The target is fructose-1-phosphate/6-phosphogluconate phosphatase.

Target sequence: MYDQYDALIFDMDGTILDTEPTHRKAWQQVLGRYGFIMDEEKMVGFNGAPTWQLAQFILEQNNATHDPHLLAAEKTAALKAMLLDDVRPLPLMDVVKAYHGRRPMAVGTGSEHSLAKALLEELGVYHLFDAVVGADDVQRHKPQPDTFLRCAELMGIAPERCVVFEDADFGVQAAKAAGMDVVDVRLL

Starting minibinder sequence: SMSEREKIRRRAELTLRMAPLFEQLHAVQNGEDGDLSPEERARRIAELWRQIFAVADQIAAVGGEWR

Modelled complex:
């Protein structure tokens, strides 16, 4: 139980929404258009990182000079087209529902704000959250604390009174850097 | 072989080493590095990428699932 905290902050992908298989498909589609090859084992270190940062890594790996933000936008567009039919909540959504009306809650994601909002609306759960912070809402991204600090700021809750739920290395480190407790959902 | 908890800890340690490299890379790319010539800047960027790829290789050796 999490009653000792004044606010709960949730990562989105792999924490409250089952989106990882679709993220993989979207990357495979976009990379296929350019003939880019990607070693998935090296990409493990980018779990929870913003899409443009992974795009930058892929481009450098392929000696390409494309704009990483434009490549990330192509991937995001492919992802949105695929997710419209298949997005599903993960079991942790039950915690969100249990605390609605009892604690302010936020989503803090490495995904784009508009995508996060659209997915939460598709599942009918957007109204459960007091704030949504995407990668485009902050200057520094996970593992920097900015996303989670912005969540706390918007909710008006001190960081040390917040708990973060995360499933990725960058996100766990971002929560610790923010001075917040973290529940690593991979360990539940 | 390593347990899943041990893999998570090792990857977290490696990620801590990689994050400052990206910060330095972005600072150099944004011109926050003083009076480097274009050639000196390119060499610095290439060195930072070499270090980033070396850490990425170590993360790959630990294992885990890309998401």

All structures and binding outcomes here are computed predictions, with no experimental measurement behind them.

## Variant 1: Trp66Phe

Carrying Trp66Phe, the modelled complex appears more stable than that of the starting design. In the binder's C-terminal loop, Trp66 lies against the target's Arg24, Trp27, Glu40, Met43, Val44 and Leu54. Phenylalanine keeps the backbone hydrogen bond to Arg24 but trades packing on that residue for contact with the target's Met38. The smaller ring may fit this largely hydrophobic pocket more closely. This variant becomes the running best.

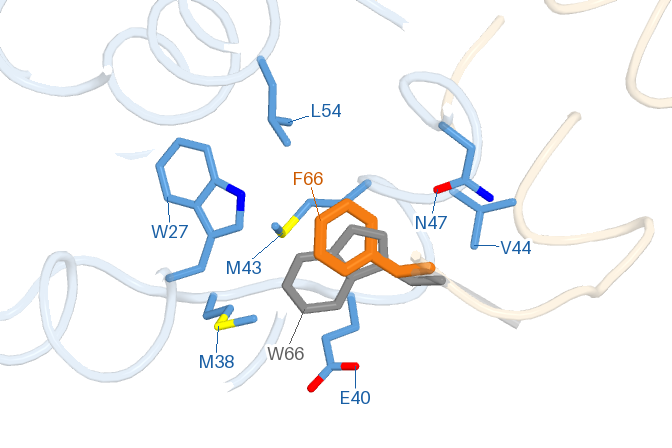
Trp66Phe, with the old side chain in gray, the new one in orange, and target residues including Trp27, Met38, Met43 and Leu54 in blue. Throughout, dashed lines are the polar contacts of just the one model drawn; the description keeps to bonds found in a majority of the models.

## Variant 2: Phe66Met and Arg67His

The interaction made by the variant with Phe66Met and Arg67His loses predicted strength against the running best. Met66 touches the target's Arg24, Met38 and Met43, but gives up Trp27, Glu40, Val44, Leu54 and the backbone hydrogen bond. At the binder's terminus, His67 hydrogen-bonds to the target's Asp167, where arginine forms a salt bridge, and no longer reaches Glu20. Either loss could matter, and neither replacement is kept.

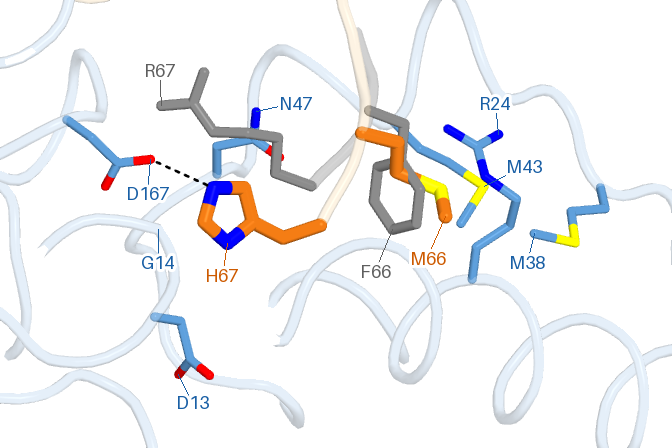
Phe66Met and Arg67His beside the target's Arg24, Met38, Met43, Asn47 and Asp167.

## Variant 3: Met18Ala

Met18Ala is predicted to weaken binding. From the binder's first helix, both residues touch the target's Phe46, but alanine offers much less hydrophobic surface. Other contacts shift: the binder's Ile59 moves from the target's Val44 to Phe46, and the binder's His26 loses its hydrogen bond to the target's Gln56. Poorer coverage of Phe46 is a plausible cause, and the running best stands.

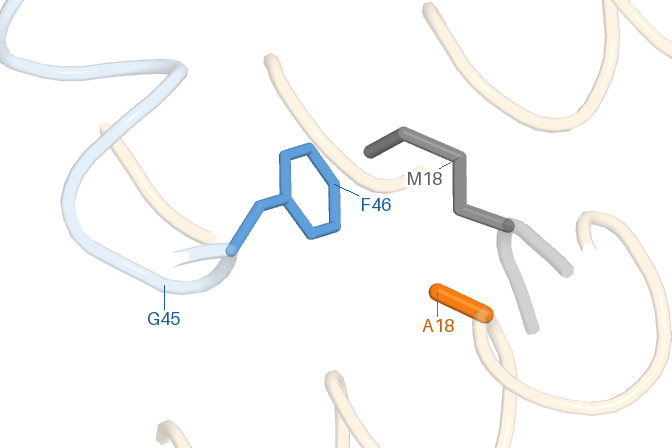
Met18Ala beside the target's Gly45 and Phe46.

## Variant 4: Met18Tyr and Glu65Lys

With Met18Tyr and Glu65Lys, the design is expected to bind the target better. Tyr18 retains the contact with the target's Phe46 and extends to Gly45 and Phe170. In the binder's loop, Lys65 reverses the charge while making the same backbone hydrogen bond to the target's Asn47. Broader aromatic packing could explain the gain, but an effect of charge cannot be separated from it. Both replacements enter the running best.

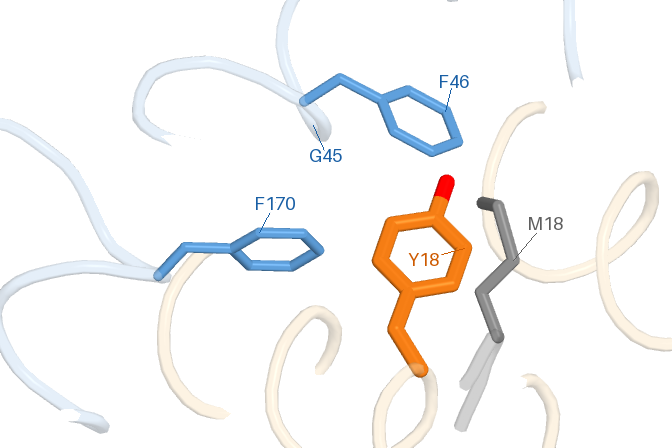
Met18Tyr with the target's Gly45, Phe46 and Phe170.

## Variant 5: Leu25Phe and Phe53Tyr

The variant with Leu25Phe and Phe53Tyr loses a great deal of predicted affinity. In the running best, Leu25 on the first helix only grazes the target's Gln56, while Phe53 on the second rests against the target's Phe57, Glu60 and Gln61. Both replacements add bulk, but the variant cannot be placed reliably on the target, so contacts cannot explain the loss. Both are discarded.

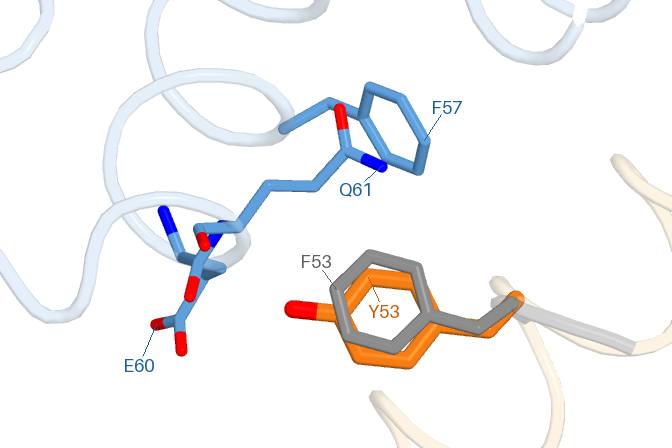
Phe53Tyr with the target's Phe57, Glu60 and Gln61.

## Variant 6: Ala12Gly and Phe22Ala

Carrying Ala12Gly and Phe22Ala, both in the first helix, the modelled complex appears far less stable than the running best. Binder position 12 only brushes the target's Asp169 and Gln173, before and after. Phe22, however, sits against the target's Phe46 and Gln53, whereas Ala22 makes no lasting contact. Removing the ring probably leaves a gap, although this pair alone cannot establish the cause. The variant is set aside.

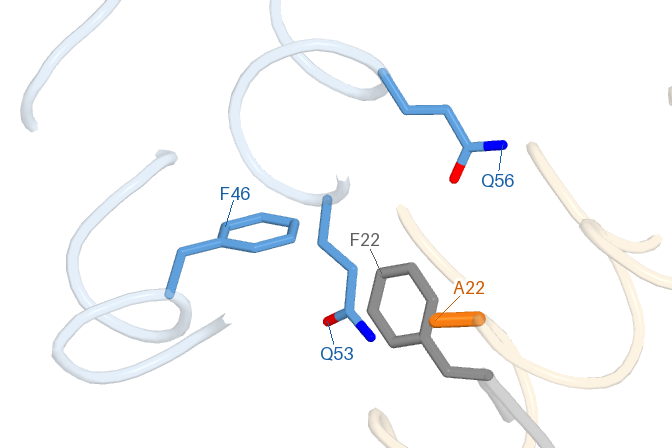
Phe22Ala with the target's Phe46, Gln53 and Gln56.

## Variant 7: Ala12Gly

The interaction made by the Ala12Gly variant gains predicted strength over the running best. Like alanine, glycine scarcely meets the target's Asp169 and Gln173, so the contacts do not explain the gain, and glycine usually destabilizes a helix. The result does clarify variant 6, which differs from this one only by Phe22Ala: that large loss follows from the change at position 22. Gly12 is carried forward.

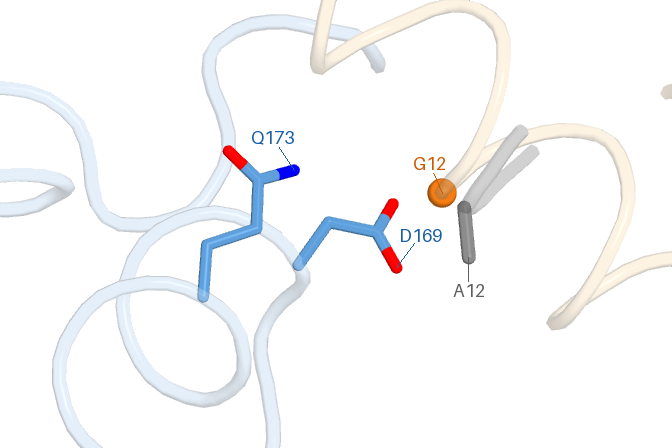
Ala12Gly near the target's Asp169 and Gln173.

## Variant 8: Arg67Gln

Arg67Gln is predicted to leave binding about unchanged. The binder's terminal arginine forms salt bridges with the target's Glu20 and Asp167. Neutral glutamine gives these up, but hydrogen-bonds to Glu20 and preserves the backbone hydrogen bond to the target's Asn47. The salt bridges may therefore add little, perhaps because pairing charges also costs them their contact with water. The running best keeps Arg67.

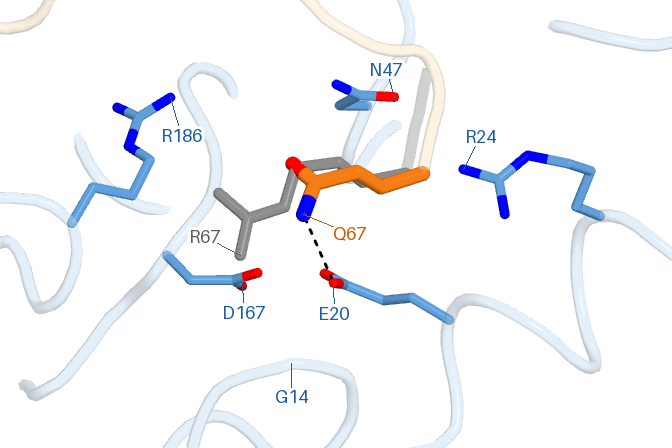
Arg67Gln among the target's Glu20, Asn47 and Asp167.

## Variant 9: Phe22His and Phe53Ile

With Phe22His and Phe53Ile, the design is expected to bind far worse. His22 hydrogen-bonds to the target's Gln53 and touches Phe170, but leaves Phe46. Ile53 keeps the target's Phe57 and loses Glu60 and Gln61, while the binder's Ile52 and Ala56 also come away from Phe57. A new hydrogen bond seems poor compensation for disturbed packing along both helices. Neither replacement is kept.

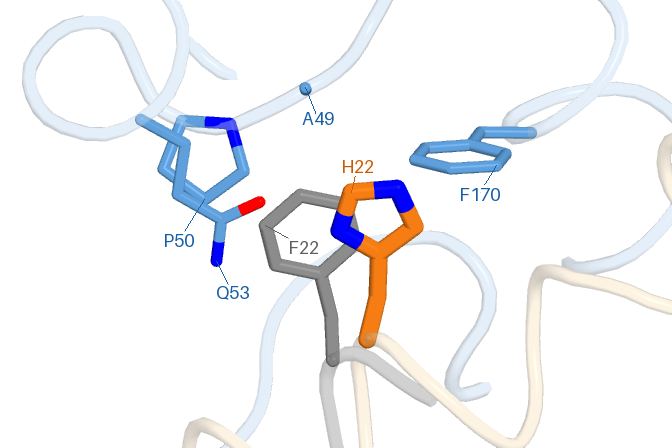
Phe22His near the target's Gln53 and Phe170, with the old binder laid onto the new pose.

## Variant 10: Tyr18Leu

The Tyr18Leu variant loses predicted affinity. Leucine still meets the target's Phe46 but does not span to Gly45 and Phe170 as tyrosine does. Hydrophobicity alone thus seems insufficient here. Together with the alanine result, this suggests that binder position 18 benefits from a side chain large enough to cover the patch. Tyr18 stays.

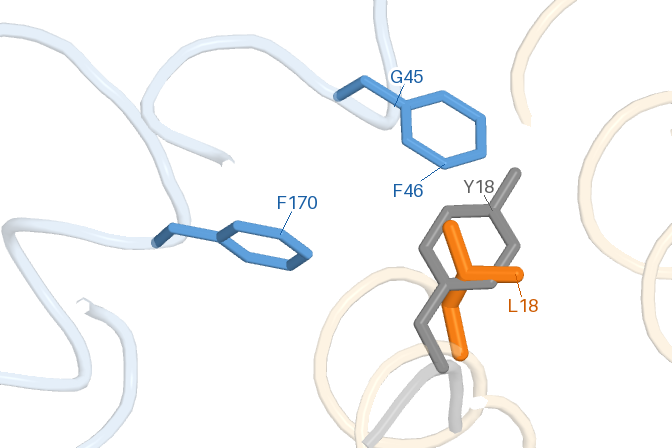
Tyr18Leu beside the target's Gly45, Phe46 and Phe170.

## Variant 11: Phe22Ile and Ile59Gly

Carrying Phe22Ile and Ile59Gly, the modelled complex appears much less stable than the running best. Ile22 retains the target's Gln53 but loses Phe46. On the binder's second helix, Ile59 covers the target's Val44 and Gly45, whereas glycine hardly reaches Val44. Both replacements strip packing from the same stretch of the target, so both may contribute. Neither is carried forward.

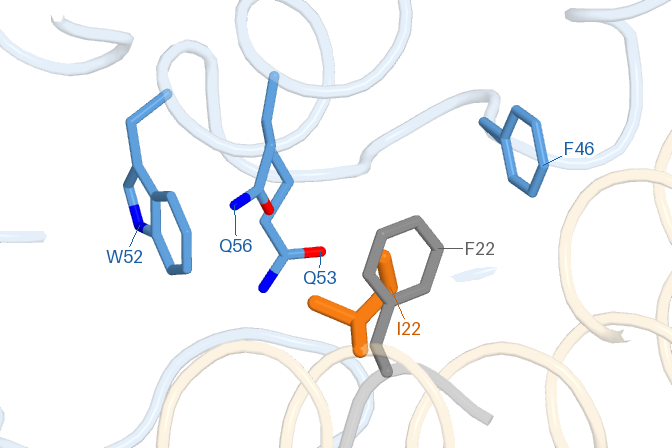
Phe22Ile with the target's Phe46, Trp52, Gln53 and Gln56.

## Variant 12: Phe53Ile

The interaction made by the Phe53Ile variant loses predicted strength against the running best. Where phenylalanine spans the target's Phe57, Glu60 and Gln61, isoleucine touches only Gln61, and the binder's neighbouring Ile52 also loses Phe57. A short, branched side chain apparently cannot substitute for a flat ring on this target helix. The loss is smaller than in variant 9, suggesting that Phe22His adds to the damage there. Phe53 stays.

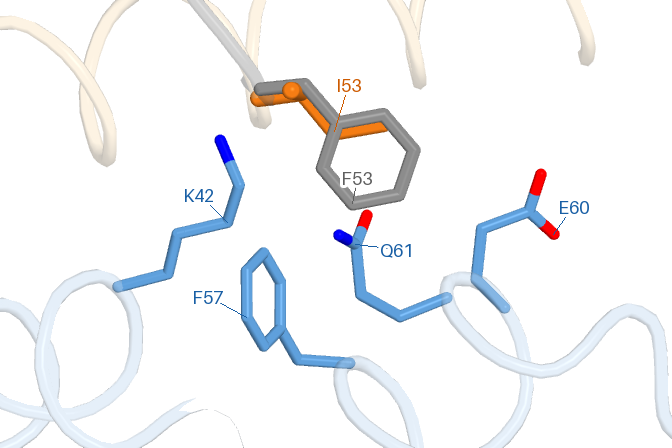
Phe53Ile with the target's Lys42, Phe57, Glu60 and Gln61.

## Variant 13: Phe22Met and Phe53Met

Together, Phe22Met and Phe53Met are predicted to weaken binding greatly. Met22 touches the target's Gln53 and Phe170 but not Phe46, and Met53 keeps only Phe57. The binder's Tyr18 also loses the target's Phe46, and the salt bridge from the binder's Asp57 to the target's Lys42 breaks. Methionine is hydrophobic but flexible, and may fail to seat the helices as rigid rings do. The running best is unchanged.

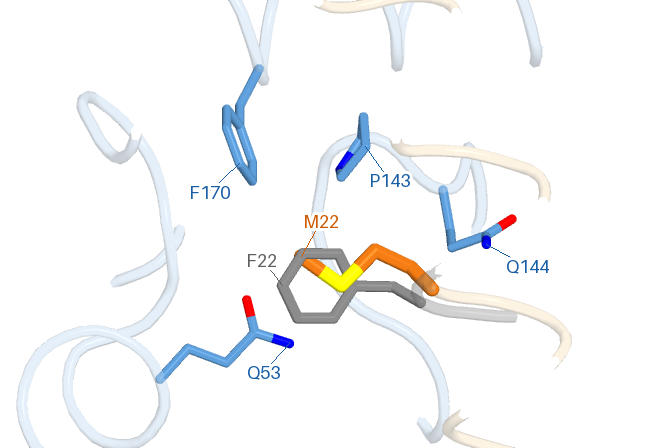
Phe22Met near the target's Gln53, Pro143 and Phe170, with the old binder laid onto the new pose.

## Variant 14: Arg11Met and Trp49Tyr

With Arg11Met and Trp49Tyr, the design is expected to bind far worse. Arg11, on the binder's first helix, lies close to the like charge of the target's Arg186. Trp49, on the second, covers the target's Gln56, Phe57 and Glu60. The pair removes a possible repulsion and shrinks a broad ring, but no dependable bound structure emerges to show which change is costly. Both are discarded.

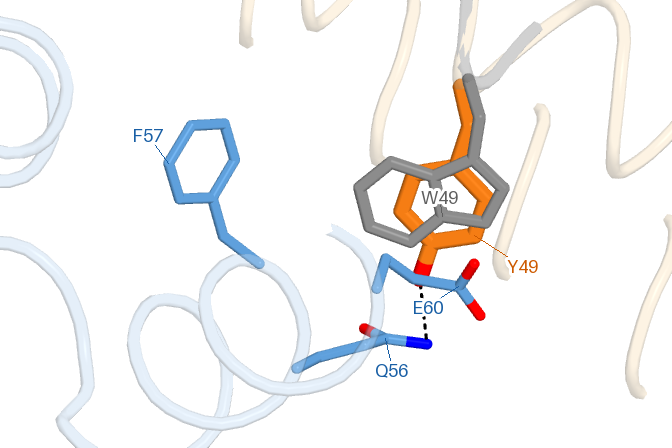
Trp49Tyr with the target's Gln56, Phe57 and Glu60.

## Variant 15: Arg67Lys

The Arg67Lys variant roughly keeps its predicted affinity. Lysine preserves the salt bridge to the target's Asp167 and the backbone hydrogen bond to Asn47. It loses the salt bridge to the target's Glu20 but adds a hydrogen bond to the backbone of Asp167. As with glutamine, the terminus seems able to exchange one polar contact for another. Arg67 remains in the running best.

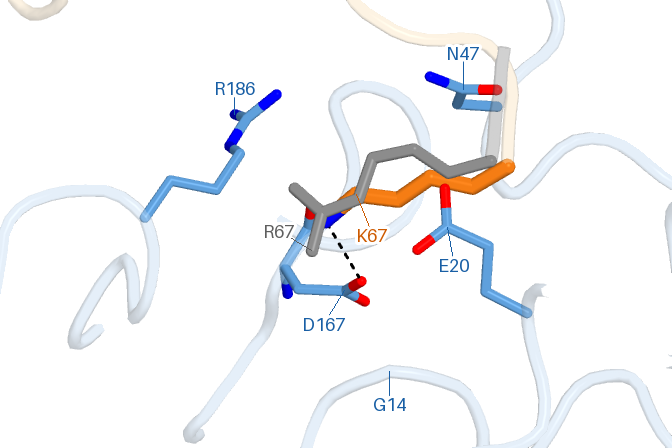
Arg67Lys among the target's Glu20, Asn47 and Asp167.

## Variant 16: Tyr18Arg and Gly63Gln

Carrying Tyr18Arg and Gly63Gln, the modelled complex appears far less stable than the running best. Arginine puts a charge where tyrosine meets the target's Gly45, Phe46 and Phe170. Glutamine replaces a loop glycine that just skims the target's Val44 and may help the binder's chain turn. Either could be disruptive, but the variant's placement is too uncertain to supply new contacts. Neither replacement is kept.

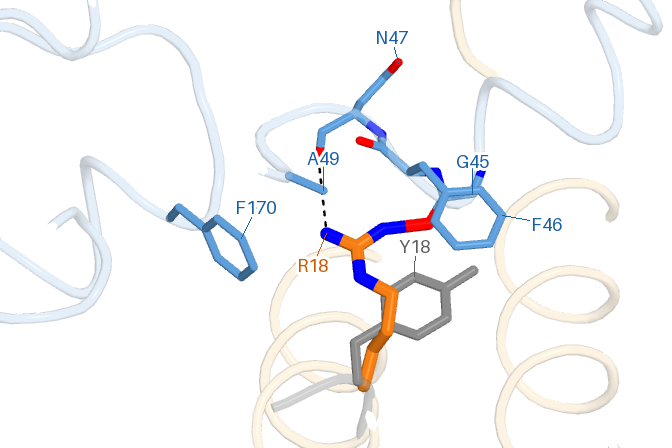
Tyr18Arg with the target's Gly45, Phe46 and Phe170.

## Variant 17: Arg67His

The interaction made by the Arg67His variant keeps about the predicted strength of the running best. Histidine gives up arginine's salt bridges, hydrogen-bonds to the target's Glu20, and retains the backbone hydrogen bond to Asn47. This tolerance points to Phe66Met as the likelier cause of the loss in variant 2, although that variant is built on an earlier design. Arg67 is retained.

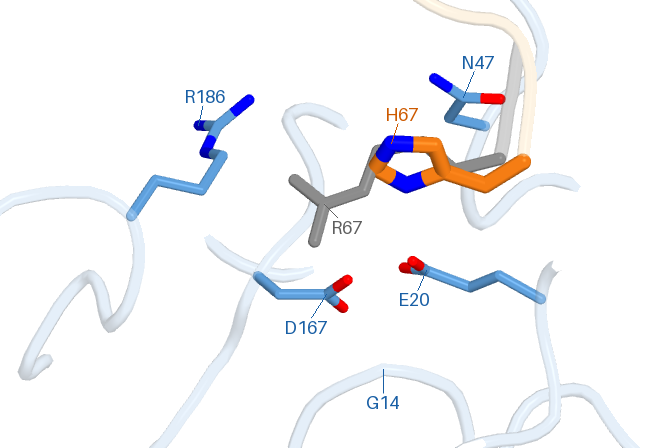
Arg67His among the target's Glu20, Asn47 and Asp167.

## The final design and the target's preferences

The best design overall is variant 7, which carries Ala12Gly, Met18Tyr, Glu65Lys and Trp66Phe. It is predicted to bind far better than the starting design, with a confidently modelled interface.

Final sequence: SMSEREKIRRRGELTLRYAPLFEQLHAVQNGEDGDLSPEERARRIAELWRQIFAVADQIAAVGGKFR

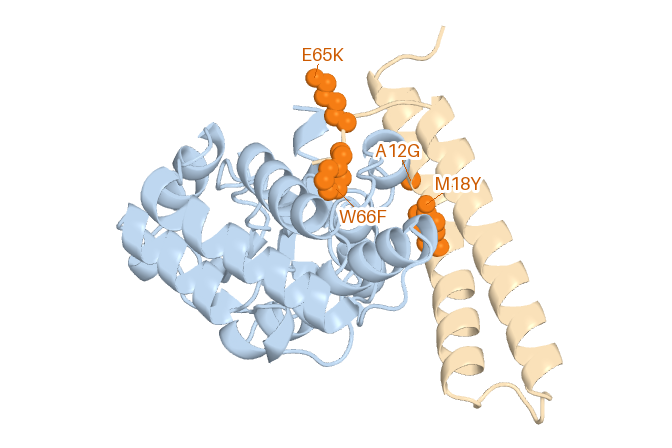
The whole final complex, with the target in pale blue, the binder in pale orange, and side chains that differ from the start as orange spheres.

The predictions favor aromatic side chains on the target's hydrophobic patches. On the binder's first helix, Tyr18 and Phe22 cover the target's Phe46 and its surroundings. On the second, Phe53 lies against the target's Phe57, as does the binder's Trp49, whose own contribution is not isolated. In the binder's loop, Phe66 suits the pocket around the target's Trp27, Met38 and Met43 better than tryptophan, and probably better than methionine.

The predictions also favor Gly12 in the binder, for no evident structural reason, while Lys65 is supported only together with Tyr18. Binder position 67 accepts arginine, lysine, glutamine or histidine, all of which keep the backbone hydrogen bond to the target's Asn47. The changes to avoid are small or aliphatic side chains in place of the rings at binder positions 18, 22 and 53. Leu25, Ile59, Gly63, Arg11 and Trp49 are changed only in pairs with large predicted losses, so they are safest kept until each is tested alone.